Designing a minibinder for a KH type-2 domain-containing protein

Our target is a KH type-2 domain-containing protein from a Candidatus Lokiarchaeota archaeon.

Here is the target sequence: MTDNIFLSQKIRIKKKYTNKELNLYQYFHNKTKFIPDYLVVLNQFIFIFINNAIYFEVKLYLNSIRKQLEKKVIMIRAENTLIKLLFSFFPDPYIHDIKIEIDEKNGKKIKIITIYFLSFEERGIAIGRQGAYIKAVNEIFEKYIIYEKKDLPITLKCKLINL

And here is the starting binder: MSDDEILEAIREMAKEFQEFIRDNPSTKSEVREAFPFFILIISKYGSSLSGTVNITIVFDDDDDDYELRLIISFYDDDDR

Predicted structure:
Amino acid sequence: MTDNIFLSQKIRIKKKYTNKELNLYQYFHNKTKFIPDYLVVLNQFIFIFINNAIYFEVKLYLNSIRKQLEKKVIMIRAENTLIKLLFSFFPDPYIHDIKIEIDEKNGKKIKIITIYFLSFEERGIAIGRQGAYIKAVNEIFEKYIIYEKKDLPITLKCKLINL
Amino acid sequence: MSDDEILEAIREMAKEFQEFIRDNPSTKSEVREAFPFFILIISKYGSSLSGTVNITIVFDDDDDDYELRLIISFYDDDDR
């Protein structure tokens, strides 16, 4: 199925550091003695991309970091394929299925990646309060991800199964 | 250190990293592994800059075309 080929494609993260990210980078290293692969500040979130080899060691510091920072700190595994990176953004809820559809809006085609969950509670975790989390994740995939095989603009959605 | 002295140090470190990239064209993993340490060093210098100085570092690690760009602007970081 073409969905599997598209989802397994390689991706890269655009690495752009402004003063905000640089200050957090220094803070993170001073606090943990580890070095993140990348850091990005988006709205109320700080996304920290961590190499798989040190992810769980860094995770031990997460509560302490969250107490000291005003923004919501999210640790993401630094993956290099689209499907693995998608899973890394949703570590808590069980992802039941992922489907790709092409839709048309104002005469322009878009590619929708729909992530399916089994319960209202799990979908709620995935989208965050007032949908703020999925909005930030969409911004990352729109602005910060370089795709090997991108042919259309991409939008992520979270839905309940069956329906 | 003054903002000018800090910026000169940052420019020199960026130049050294650009030379490292140029001198090691066949060793992508070494450059990729070194980049976080470069950012760490820059972050230590940048934390002393006044709020009117903005630094943007862009690193593109495309397969064969590693590129490091250092962008310095004043008074407005107009982030888009």

Every structure and every change in binding I describe is a computed prediction, not a measurement.

If we edit this binder by I39L+L40K+D60G, it is predicted to bind far less strongly, so the starting design remains the incumbent, our best so far. On its second helix, I39 rests against the target's Y17 and Y25, and L40 against Y25 and H29. On its first strand, D60 forms a salt bridge with target R12. The mutant cannot be placed reliably, but a charge in a hydrophobic contact and the removal of that bridge are both plausible costs.

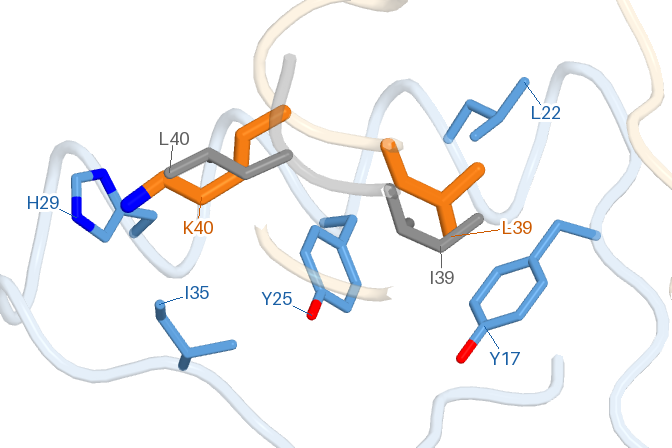
I39L+L40K, overlaid on the earlier pose near target Y17, Y25 and H29, with old side chains gray, new ones orange and target residues blue. Throughout, dashed lines are the polar contacts of just the one model drawn; the text counts only contacts that most of the models share.

Now the binder is changed by R32E+G46Q+I55V, and what follows is a predicted gain in binding. On the helix, glycine 46 has no lasting contact, whereas glutamine reaches the target's N19 and L22 and hydrogen-bonds to N23. On the strand, V55 stays against target L22 and adds a backbone-to-backbone hydrogen bond with N19. Binder position 32 makes no steady contact either way. The added bonds probably help, though the mutations cannot be separated. This mutant becomes the incumbent.

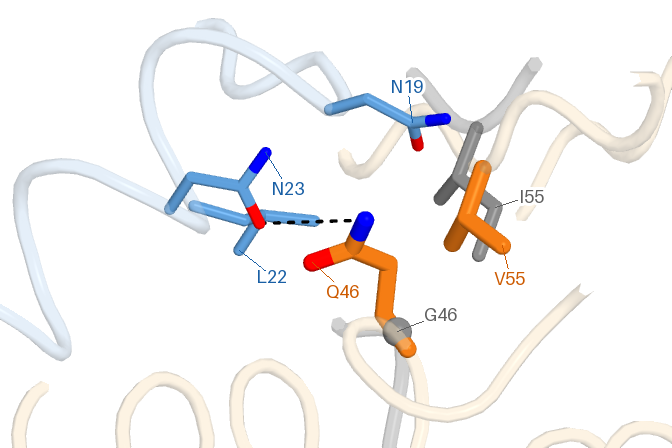
G46Q+I55V beside target N19, L22 and N23.

With I39F+L40V, the binder appears in the model to bind far less tightly. The incumbent's I39 touches target Y17 and Y25, and its L40 touches H29, while the mutant finds no convincing position. A bulky ring next to a shortened side chain may spoil the fit, even though both are hydrophobic. We keep the incumbent.

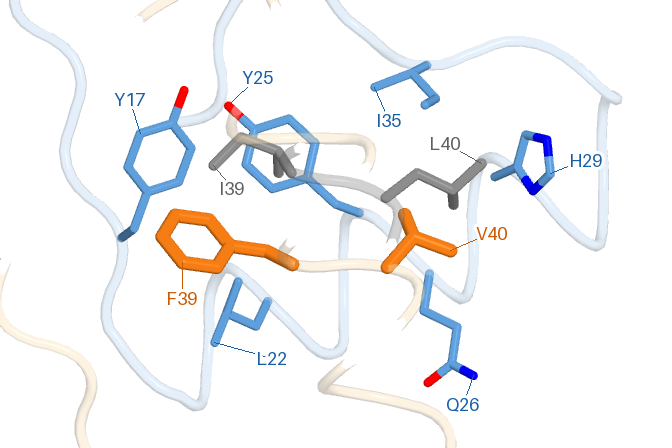
I39F+L40V among target Y17, L22, Y25 and H29.

If we make F59L+D61E, the binder is expected to bind more strongly. Both mutations lie on the first strand. Leucine 59 keeps the backbone hydrogen bond and packing that phenylalanine has with target K15, so the ring seems dispensable. Glutamate 61 keeps the salt bridge to target R12 and also lies against that residue, perhaps thanks to its extra methylene. Elsewhere, binder I39 picks up target L22, and binder V58 picks up K16. We carry both mutations forward.

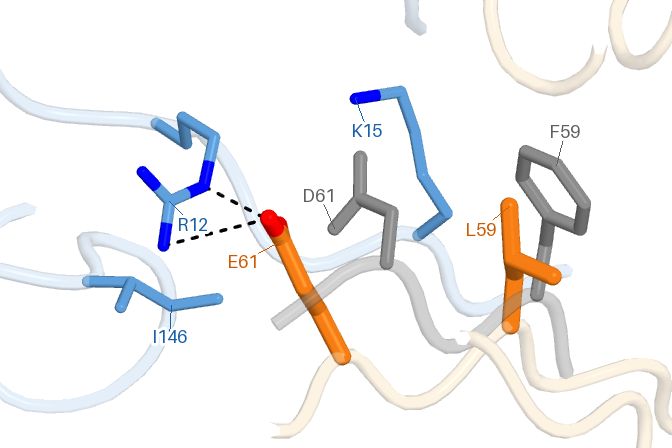
F59L+D61E with target R12, K15 and I146.

The next change is L40I+Q46Y+N54D, and what follows is a large predicted impairment. Locally, little explains it. I40 adds target I35 to its neighbours, Y46 hydrogen-bonds to target N19 in place of N23, and D54 holds N19 just as asparagine does. However, binder V53 and V55 lose backbone hydrogen bonds to N19, and binder I39 loses target L22. The bulkier ring or the new charge may be disturbing the strand beside N19. The incumbent stands.

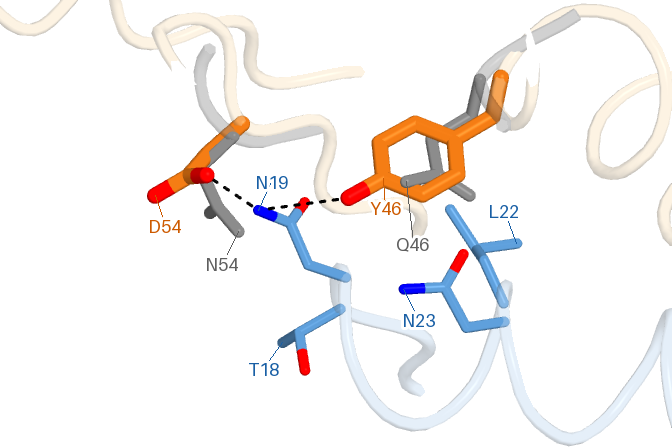
Q46Y+N54D near target T18, N19, L22 and N23.

With F37I+K44Y, the modelled binder appears to bind about as tightly as before. On the helix, lysine 44 only grazes target Q26, while tyrosine lies against Q26 and N30 and hydrogen-bonds to H29 and N30. Meanwhile, the smaller I37 gives up most of the phenylalanine's contact with target I35. A gain and a loss may be cancelling, and this mutant is not adopted.

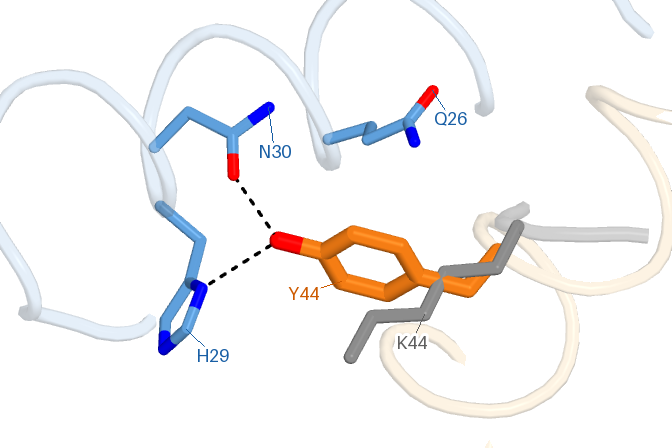
K44Y beside target Q26, H29 and N30.

If the incumbent is edited by P36N+K44Y, it is predicted to bind more strongly. Y44 again improves on lysine's glancing contact, settling against target Q26 and hydrogen-bonding to H29. Binder position 36 keeps its backbone hydrogen bond to target Y25. Nearby, binder S43 gains target Y25 and Q26, although binder V53 lets go of N19 and V55 of L22. The tyrosine may pay off now that F37 is retained, or removing proline may let the helix sit better; we cannot tell which. Both mutations enter the incumbent.

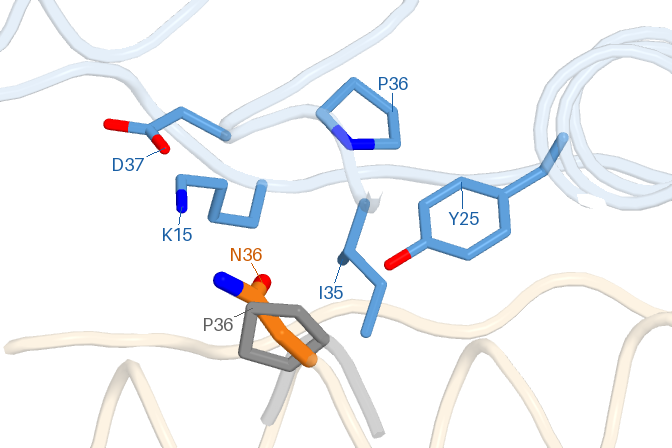
P36N near target K15, Y25, I35 and D37.

Now we change the binder by I39T+N54H+V58E, and predicted binding falls sharply. In the incumbent, I39 nestles among target Y17, L22 and Y25, while on the strand N54 brushes target N19 and V58 leans on K16. The mutant has no trustworthy bound structure. I suspect the small, polar threonine suits that hydrophobic patch poorly, but it is not the only change. We keep none of them.

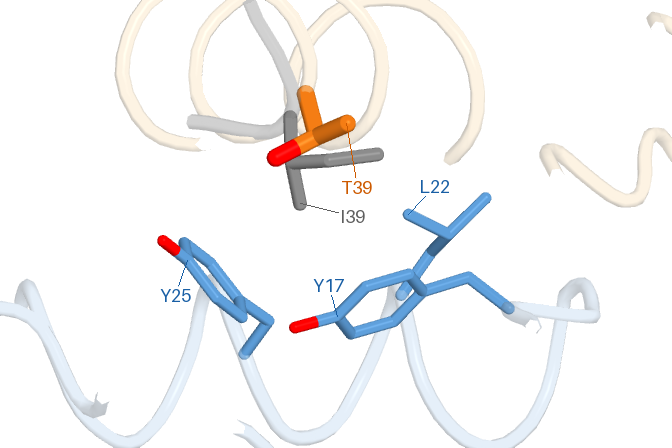
I39T, superimposed on the earlier pose, with target Y17, L22 and Y25.

With I39T+I57V, the binder appears to bind far less tightly in the prediction, and the incumbent stays. Again there is no reliable placement. Besides altering the contact with target Y17, L22 and Y25, this mutant trims binder I57, whose backbone pairs with target Y17. Valine could make that same bond, so any cost at 57 would presumably come through side-chain packing.

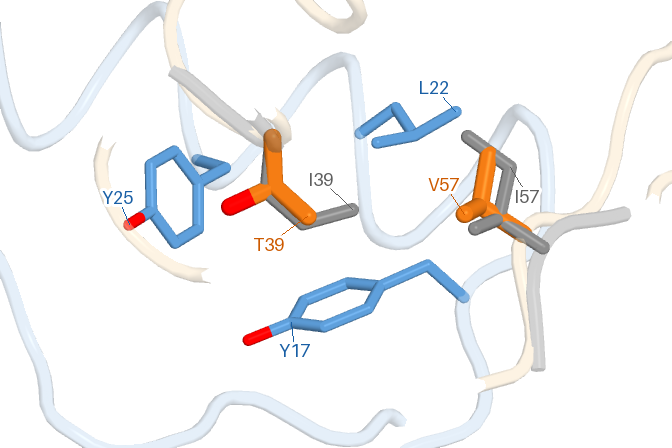
I39T+I57V, overlaid on the earlier pose, near target Y17, L22 and Y25.

If we make E8A+I39T+V58E, the binder is expected to bind far less strongly. E8, on the first helix, has no persistent target contact, which points toward I39 in its hydrophobic patch or V58 against target K16. We have no dependable complex to inspect, but I39T is common to this mutant and the previous two, making it the leading suspect. The incumbent is unchanged.

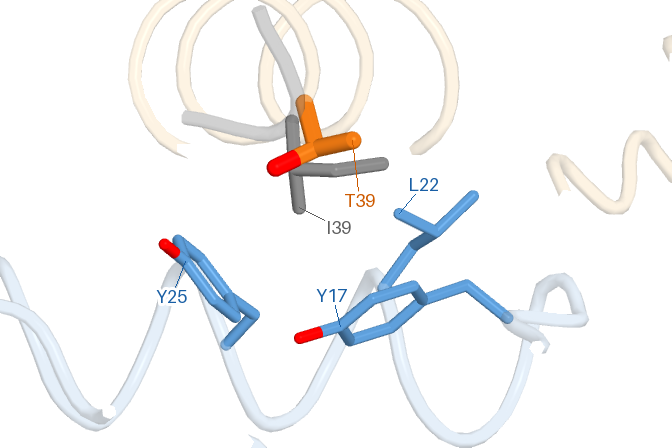
I39T, set onto the earlier pose, among target Y17, L22 and Y25.

The binder is next changed by F35Y+I57V+L59I, and the computed result is a severe impairment. The incumbent's F35 lies against target K15 and Y17, while its I57 and L59 pair through the backbone with Y17 and K15, respectively. An added hydroxyl and reshaped strand side chains could all disturb this one region, but without a credible docked structure that remains a guess. We set the mutant aside.

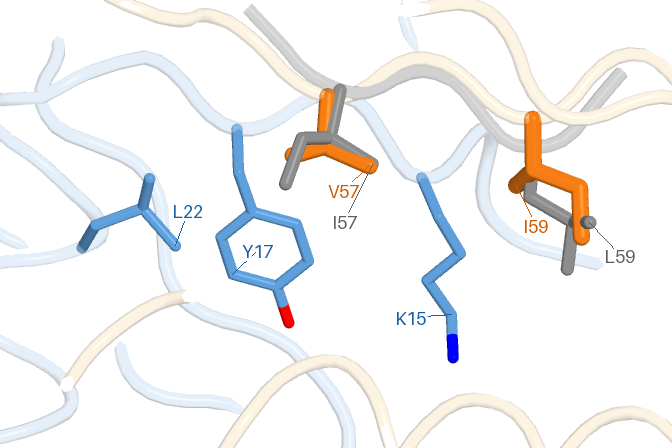
I57V+L59I, overlaid on the earlier pose, with target K15, Y17 and L22.

With K28F+S43L, the modelled binder appears to hold the target far less tightly. Phenylalanine 28 still touches target R12 and removes a positive charge beside it, which ought to be welcome. Leucine 43 touches target L22, Y25 and Q26, just as serine does. But look at its neighbours on the helix: Y44 loses target Q26 and H29, and Q46 loses its hydrogen bond to N23. The larger residue at 43 may be propping the helix away. We stay with the incumbent.

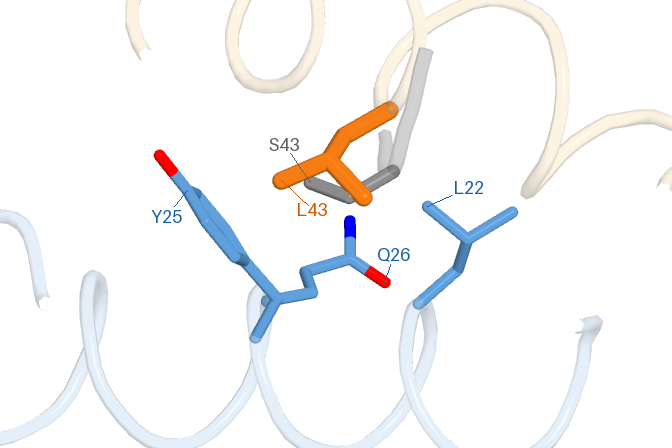
S43L beside target L22, Y25 and Q26.

If the mutations are I39L+S43N+E61K, the binder is predicted to bind far less strongly. No bound arrangement is convincing, so we reason from the incumbent, which we keep. Leucine changes the branching against target Y17, L22 and Y25, asparagine enlarges the seemingly snug position 43, and lysine replaces the salt bridge to target R12 with a like charge. Any of these could hurt.

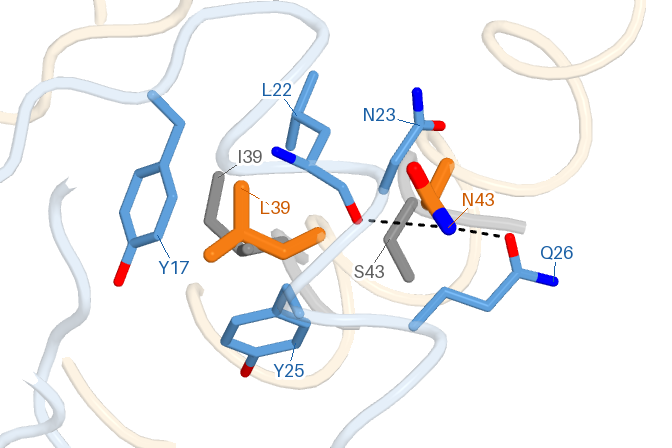
I39L+S43N among target Y17, L22, Y25 and Q26.

Now the binder is changed by A9K+V58E, with essentially no net effect on predicted binding. Position 9, on the first helix, has no steady target contact before or after. Glutamate 58 leans on target K16 as valine does, with no salt bridge appearing. The incumbent remains, but V58E looks tolerable, which strengthens our suspicion of I39T in the mutants that carry both.

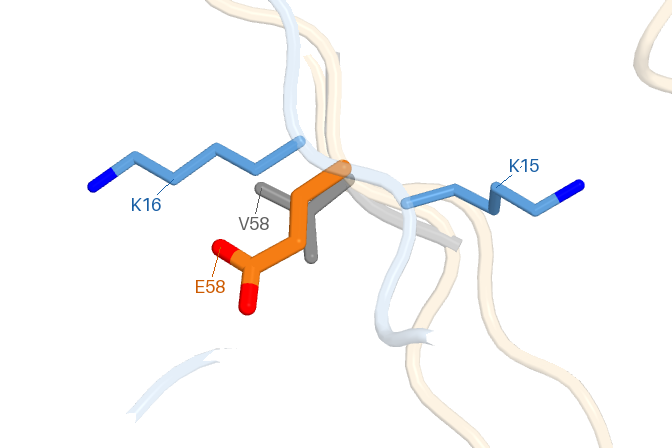
V58E with target K15 and K16.

With Y44L+V58S+E61D, the binder appears to bind less tightly in the model. L44 still touches target Q26 but cannot make tyrosine's hydrogen bond to H29. S58 stays against target K16, and D61 retains the bridge to R12. Binder S43 also loses target Q26, and binder Q46 its hydrogen bond to N19. The losses along the helix are a plausible cause, though no mutation is isolated, and we keep the incumbent.

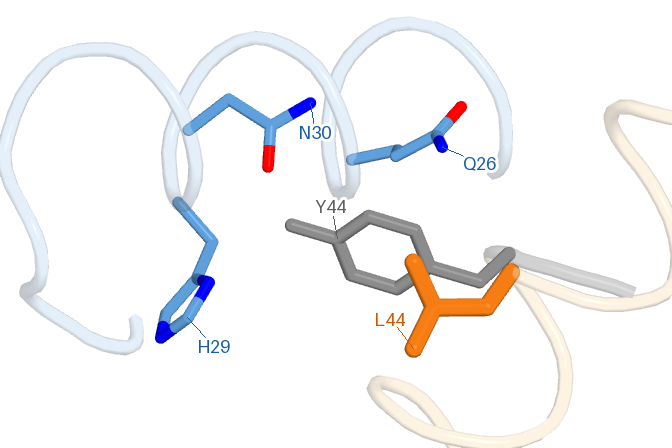
Y44L near target Q26, H29 and N30.

The best design overall therefore carries R32E+P36N+K44Y+G46Q+I55V+F59L+D61E. It is predicted to bind far better than the start, with a confidently modelled interface.

Here is its sequence: MSDDEILEAIREMAKEFQEFIRDNPSTKSEVEEAFNFFILIISYYQSSLSGTVNVTIVLDEDDDDYELRLIISFYDDDDR

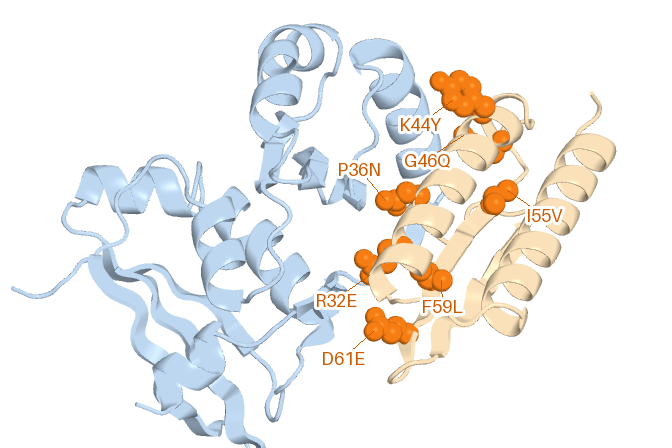
The whole final complex, with the target pale blue, the binder pale orange and side chains that differ from the start as orange spheres.

So what does this target want? The predictions favor a binder that offers a strand and a helix together. Along the strand, V55, I57 and L59 pair through their backbones with target N19, Y17 and K15, and an acidic residue at 61, glutamate in our best design, meets R12. Position 58 seems to accept valine or glutamate. On the helix, they favor hydrophobic F35, I39 and L40 around the target's Y17 and Y25, a small serine at 43, and longer hydrogen-bonding side chains at 44 and 46: tyrosine reaching target H29, and glutamine reaching N19 and N23.

Since the mutations come in groups, the cautions are inferences. Still, the predictions argue against replacing binder I39 or L40, even with similar hydrophobic residues, and against enlarging S43, trimming I57 or putting a positive charge at 61. They also disfavor adding local contacts at the expense of the backbone hydrogen bonds to the target's N19.